Researcher: Our site on the response regulator receiver protein from Niabella mixes leucines and prolines with charged side chains across helices and loops. A nanobody has to cover the greasy parts without stranding those charges away from water.

The target is: MKTGKEIFIVDDDSIHRLLMSKLFARQNKGYKLDFFENGQKAMDVLETAIADNPSGIPDIILLDIEMPVMNGWQFMNKYRLLPPEIKDRISVYMVSSSFSDEDQERVKSYPEIVDYIVKPLRIEKIIELMN

The starting nanobody is: DVQLVESGGGLVQAGGSLRLSCAASGFTFSDHIMYWGRQAPGKGREWVSGIGPSSSITAYASSVKGRFTISRDNAKNTLYLQMNNLKPEDTALYYCARLIRRRIGGHTTFRAHWGQGTQVTVSS

Co-folded model of the target and the binder:
Amino acid sequence: MKTGKEIFIVDDDSIHRLLMSKLFARQNKGYKLDFFENGQKAMDVLETAIADNPSGIPDIILLDIEMPVMNGWQFMNKYRLLPPEIKDRISVYMVSSSFSDEDQERVKSYPEIVDYIVKPLRIEKIIELMN
Amino acid sequence: DVQLVESGGGLVQAGGSLRLSCAASGFTFSDHIMYWGRQAPGKGREWVSGIGPSSSITAYASSVKGRFTISRDNAKNTLYLQMNNLKPEDTALYYCARLIRRRIGGHTTFRAHWGQGTQVTVSS
């Protein structure tokens, strides 16, 4: 039985991944964090989980836009083809280091994306995402 | 009236190939994400593959990667699944589907609208 939310943090910045680890731990809510340095590694885990391990499907994906190998938009283009019953279980948030009107408009073309967040993620936002 | 009609199923020996078709009508086919799924005897329905509206992006279940190819012809409103190197484990009723988006109270949810299916039987 899953007792806390599982979060995929997909971001190529190791300092950001460490910061997120500390911020979520301070909430003391039993969150499970899985870190991926690019979109392809995260997508590989999702594709395997769909076939073989449904408990490996996260509740939330925090998806950075700029990454090597597979960036956040390339990830979303593949993600949107996944089964609807999987997509309904996951809340996807796009994360960016700076505000962009173009990115804000592009998010609207992906109904799978819940919201667009500008770094750094603050504790208040983390609390909102988890509720 | 939305219709999805699968065809091309049949009996084939292990290692063989089949090409499934799904004729779509009653909606703007070229605007929709399309899926193939399958249901083996005694099991639930499983997603097999998906394809975006413009054909350039596809996704596959790990069990069929490298053996199956999804494609579409938007001019003919037809979805295809090329199945190569078939195994007895691929025996199932194969369905096509379109993705439906629903928005309820500001929340977006997704469903699939499935066709009737076409039987594929792979003998050893």

Modeller: All structures and binding changes here are computed, and none is confirmed by measurement. Numbering runs sequentially along each chain, not by an antibody scheme.

Researcher: Is Y35F+T109V expected to increase affinity?

Modeller: No, little change is expected, so the starting design remains the current lead. In CDR1, binder Tyr35 lies against target Leu81, Leu82 and Pro84 and hydrogen-bonds to the Leu82 backbone. Phenylalanine lacks the hydroxyl and loses Leu82, while binder position 109 only grazes target Asp88 either way. New contacts, including a salt bridge from binder Arg111 to that aspartate, may compensate.

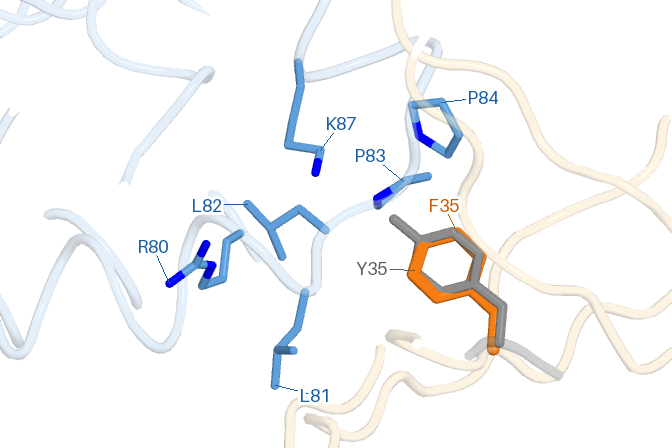
Y35F near target Leu81, Leu82 and Pro84, with the old side chain gray, the new one orange and target residues blue. In every panel, a dashed line is a polar contact in that particular model; only those that persist from model to model count as bonds in the text.

Researcher: Tell me whether binding rises after I33V+Y35F.

Modeller: No, it is predicted to fall. Shortening binder Ile33 in CDR1 keeps target Leu81 but loses Arg80, and Phe35 now reaches only target Pro84. Binder Trp47 and Thr108 gain contacts, apparently too little to offset the thinner packing.

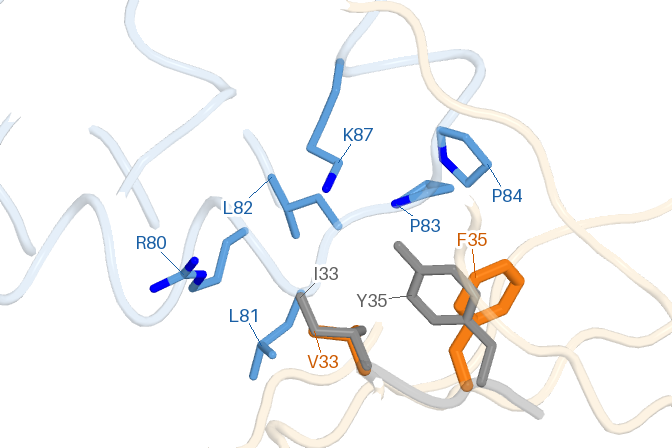
I33V+Y35F beside target Arg80, Leu81 and Pro84.

Researcher: Does Y35W+T58Y improve binding?

Modeller: No, it makes predicted binding far worse. Binder Tyr35 had fitted against target Leu81, Leu82 and Pro84, and the backbone of CDR2's Thr58 had bonded to target Lys78. The variant has no reliable modelled placement. Tryptophan may be too bulky, but either swap could be responsible.

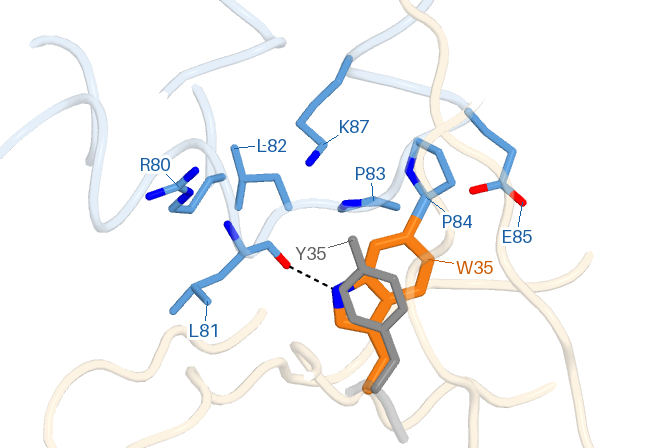
Y35W with target Leu81, Leu82 and Pro84.

Researcher: Does G52D+I57Y hurt binding?

Modeller: No, it is predicted to help, and this variant becomes the current lead. In CDR2, position 52 only brushes target Leu81 before and after. Binder Ile57 touched target Asn77 and Leu81, whereas Tyr57 rests on Asn77 alone. A ring with a polar tip may suit that amide, though the contacts don't clearly explain the gain.

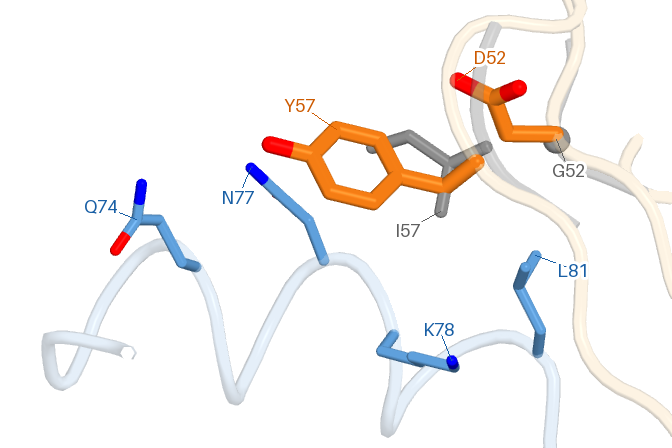
G52D+I57Y near target Asn77 and Leu81.

Researcher: Is F110R+A112I expected to raise affinity?

Modeller: No, a large decrease is expected. In CDR3, Phe110 spans target Pro84, Lys87, Asp88, Pro111 and Glu112, with a backbone hydrogen bond to Asp88, while binder Ala112 skims that same Pro84. No dependable complex emerges for the variant, so the lost aromatic packing is only a plausible cause.

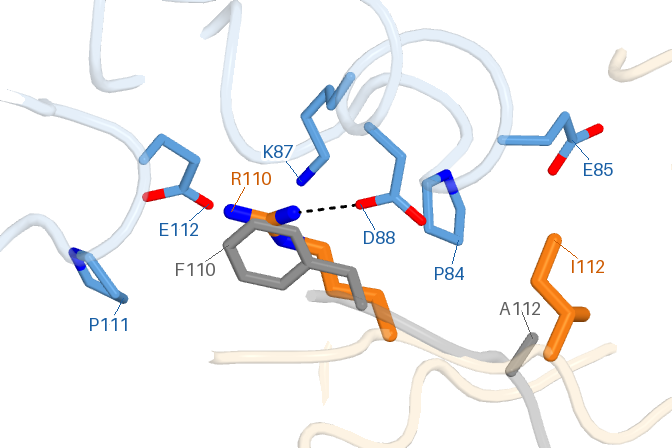
F110R+A112I among target Pro84, Lys87, Asp88 and Glu112.

Researcher: Does binding rise after I33V+Y35W?

Modeller: No, it falls steeply in the prediction. Binder Ile33 and Tyr35 together covered target Arg80, Leu81, Leu82 and Pro84, and where their replacements sit is uncertain. Both variants with Trp35 fare badly, suggesting limited room there, although neither isolates that swap.

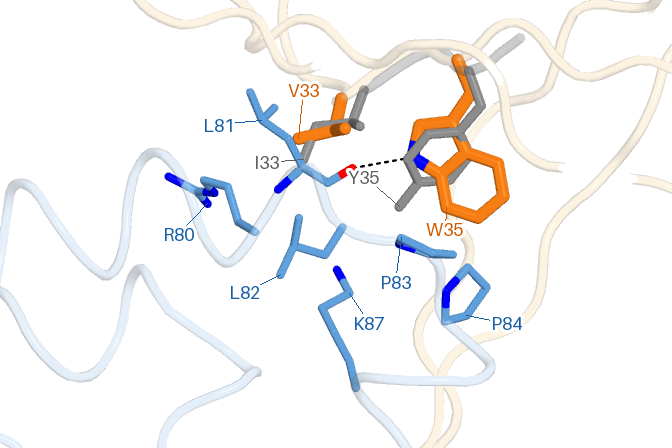
I33V+Y35W beside target Arg80, Leu81, Leu82 and Pro84.

Researcher: Does G50F+Y57M improve binding?

Modeller: No, computed binding is much worse. Gly50 in CDR2 lay just within reach of target Leu81, and binder Tyr57 leaned on target Asn77. The variant cannot be placed with confidence. A ring replacing glycine could crowd the interface, and losing the tyrosine may also cost something.

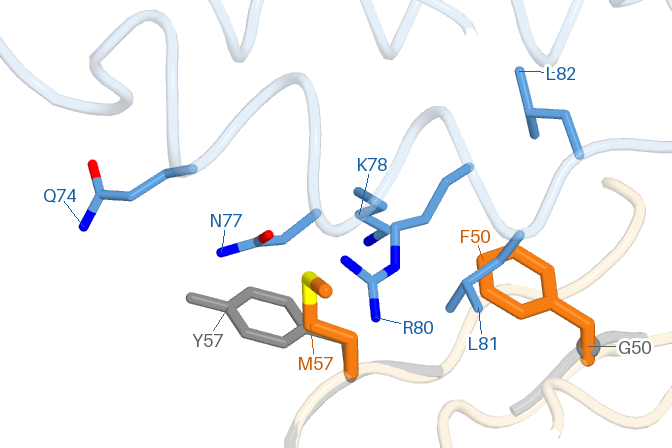
G50F+Y57M laid onto the earlier design's pose, near target Asn77 and Leu81.

Researcher: Does G50R+Y57H hurt binding?

Modeller: Yes, it is predicted to hurt badly. The same contacts with target Leu81 and Asn77 are at stake, and again there is no trustworthy new arrangement. Arginine would bring bulk and charge toward a leucine, so binder position 50 may need to stay small, but Tyr57 is lost here too.

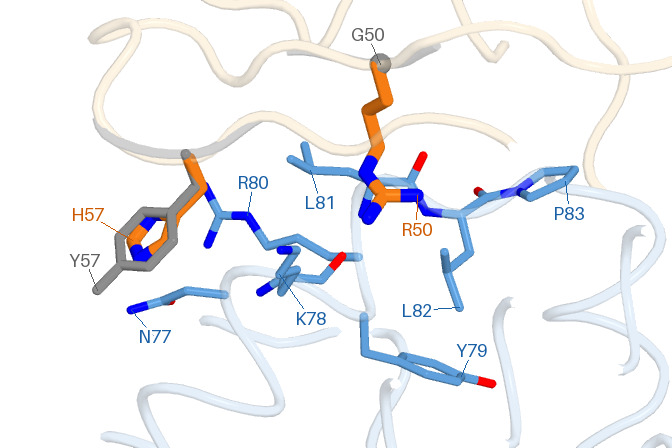
G50R+Y57H superimposed on the earlier design's pose, with target Asn77, Lys78 and Leu81.

Researcher: Is R101I+H107R expected to increase affinity?

Modeller: Yes, an increase is expected, and both CDR3 swaps join the current lead. Binder Ile101 sits against target Pro111, as Arg101 did, while neither histidine nor arginine at binder position 107 holds a lasting contact. A nonpolar side chain plausibly suits the proline ring better, but the two contributions cannot be separated.

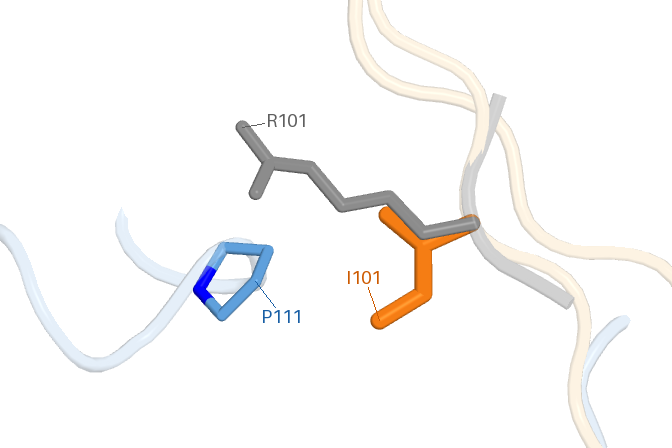
R101I beside target Pro111.

Researcher: Tell me whether binding rises after S54G+F110R.

Modeller: No, predicted binding drops sharply. Position 54 in CDR2 has no persistent contact either way. Binder Arg110 keeps target Pro84 and forms a salt bridge with Asp88, but gives up phenylalanine's wider packing and brings its positive charge near target Lys87. Target Lys78 also loses its bond to binder Thr58 and has binder Lys65 close by. The salt bridge seems not to repay those costs.

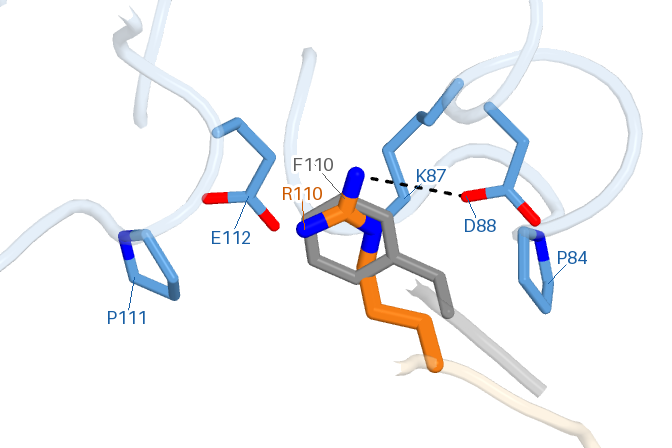
F110R with target Pro84, Lys87 and Asp88.

Researcher: Does F110R+A112I improve binding on the current lead, which now carries R101I+H107R?

Modeller: No, it makes modelled binding worse, though this time there is a structure to read. Binder Arg110 again trades broad packing for a salt bridge to target Asp88, beside the like charge of Lys87. Binder Ile112 meets target Pro84 more fully than alanine did, but the binder's Thr58 and Ile101 lose their holds on target Lys78 and Pro111. A local gain can come with losses elsewhere.

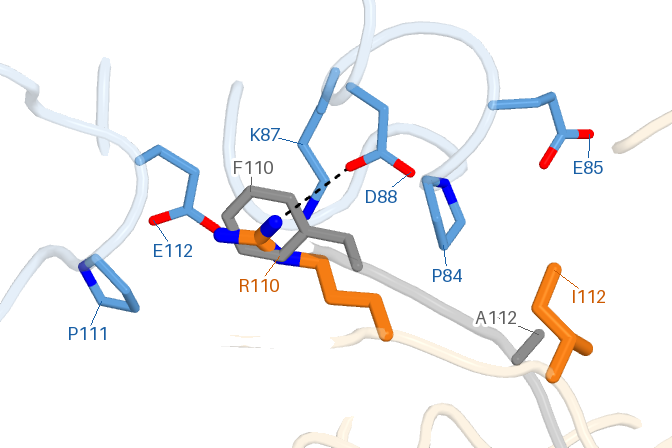
F110R+A112I near target Pro84, Lys87, Asp88 and Pro111.

Researcher: Does F110M+R111K hurt binding?

Modeller: Yes, it is predicted to hurt. Binder Met110 retains target Pro84, Lys87, Glu112 and the backbone bond to Asp88, but no longer packs against Asp88 or Pro111. Binder Arg111 forms a salt bridge with target Asp88 in the current lead, whereas its lysine replacement merely grazes target Pro84. Keeping a charge does not guarantee keeping its partner.

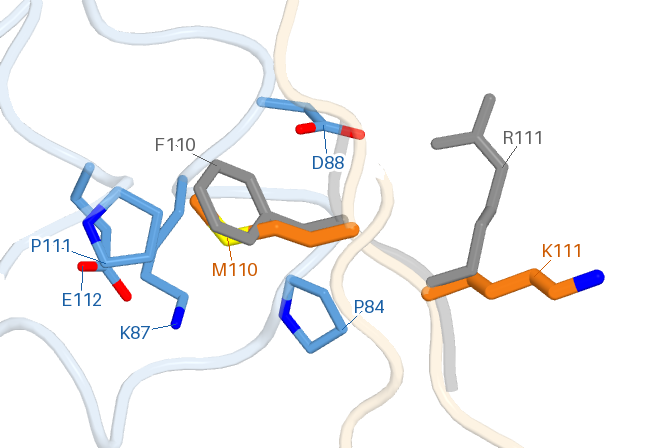
F110M+R111K around target Pro84, Lys87 and Asp88.

Researcher: Is L99D+F110R expected to increase affinity?

Modeller: No, essentially no change is expected, and the current lead stays. In CDR3, Asp99 gives up leucine's contact with target Pro84. Binder Arg110 now lies against target Arg80 and Pro111 and pairs with Glu112, despite the nearby positive charges of Arg80 and Lys87. Binder Tyr35 and Tyr57 lose hydrogen bonds. The contacts don't readily explain why arginine is tolerated here.

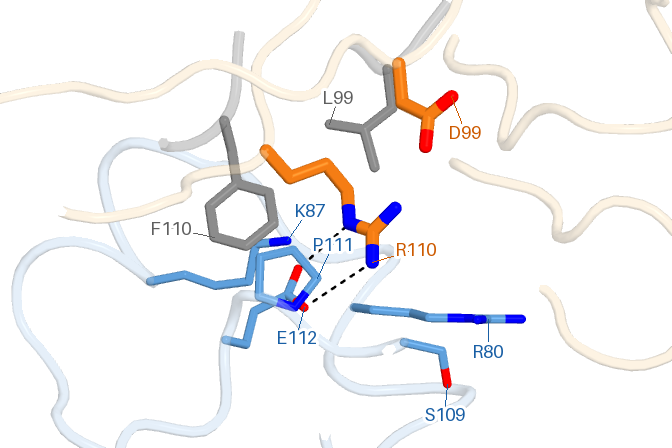
L99D+F110R near target Arg80, Lys87 and Glu112, with the old binder laid onto the new pose.

Researcher: Does binding rise after L99D+T108V?

Modeller: Yes, it is predicted to rise, and this becomes the current lead. Binder Asp99 again lets go of target Pro84, while CDR3 position 108 moves from target Pro111 to Val114, a nonpolar match for valine. Binder Tyr35 gains a hydrogen bond to target Lys87, binder Ile101 reaches target Glu112, and binder Arg103 bonds to the target's Pro111 backbone. These gains apparently outweigh contacts lost by binder Trp47, Thr58 and Lys65, though neither swap can take sole credit.

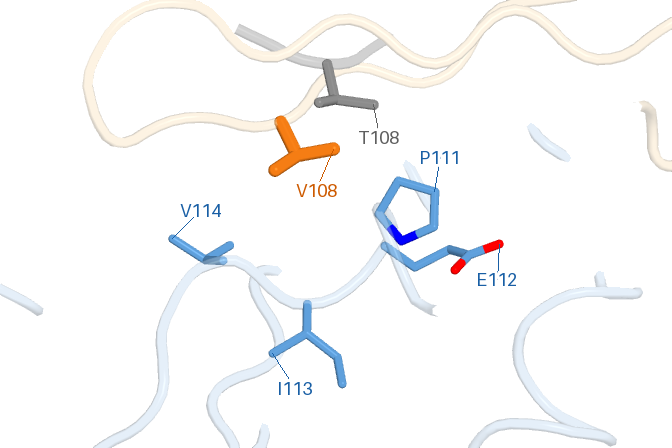
T108V beside target Pro111 and Val114.

Researcher: Does Y35F+Y57L improve binding?

Modeller: No, it weakens predicted binding. Binder Phe35 touches target Leu81 and Pro84 but cannot make tyrosine's hydrogen bonds to Leu82 and Lys87. Binder Leu57 still meets target Asn77, without the hydrogen bond Tyr57 makes in the current lead. A new salt bridge from binder Asp99 to target Lys87 seems insufficient to replace them.

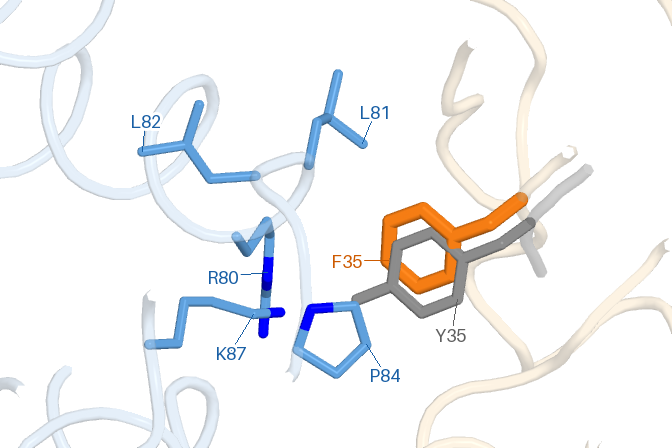
Y35F with target Leu81, Leu82, Pro84 and Lys87.

Researcher: Does F110W+R111N hurt binding?

Modeller: Yes, the predicted loss is large. Binder Trp110 keeps phenylalanine's contacts and adds target Pro111, but binder Asn111 loses the salt bridge to target Asp88. The recently gained contacts of binder Tyr35, Ile101 and Arg103 also vanish, while those of Trp47 and Lys65 return. The missing charge, a shift forced by the larger ring, or both could be responsible.

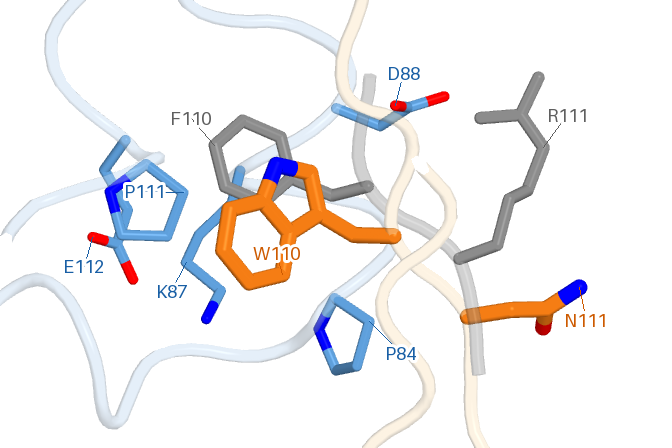
F110W+R111N among target Pro84, Asp88, Pro111 and Glu112.

Researcher: Which design comes out best overall?

Modeller: The one carrying G52D+I57Y+L99D+R101I+H107R+T108V. It is predicted to bind far better than the start, with a confidently modelled interface.

Its sequence is: DVQLVESGGGLVQAGGSLRLSCAASGFTFSDHIMYWGRQAPGKGREWVSGIDPSSSYTAYASSVKGRFTISRDNAKNTLYLQMNNLKPEDTALYYCARDIIRRIGGRVTFRAHWGQGTQVTVSS

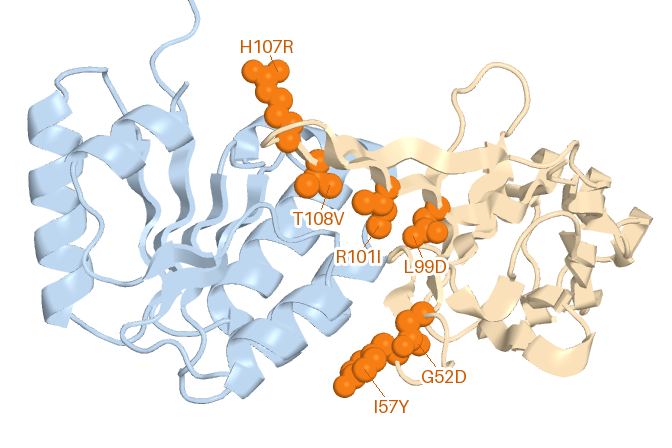
The whole final complex, with the target pale blue, the binder pale orange and side chains that differ from the start as orange spheres.

Researcher: What does this target want from a binder?

Modeller: The predictions favor nonpolar cover with well-placed polar groups alongside. Binder Ile33 and Ala59 cover target Leu81, and framework Trp47 covers target Pro83. Tyrosines at binder positions 35 and 57 both pack and hydrogen-bond, the first around target Leu82, Pro84 and Lys87, the second at Asn77.

In CDR3, they favor Phe110 across target Pro84, Lys87, Asp88 and Glu112, with binder Arg111 paired to that aspartate. The target loop from Pro111 to Val114 takes branched nonpolar side chains at binder positions 101 and 108, while binder Arg103 bonds to its backbone.

They generally disfavor tryptophan at binder position 35, bulk at 50, shortening Ile33, removing both tyrosine hydroxyls, and replacing Phe110 or Arg111, although one Arg110 variant comes out neutral. Because the swaps come in pairs, each single-position preference remains an inference.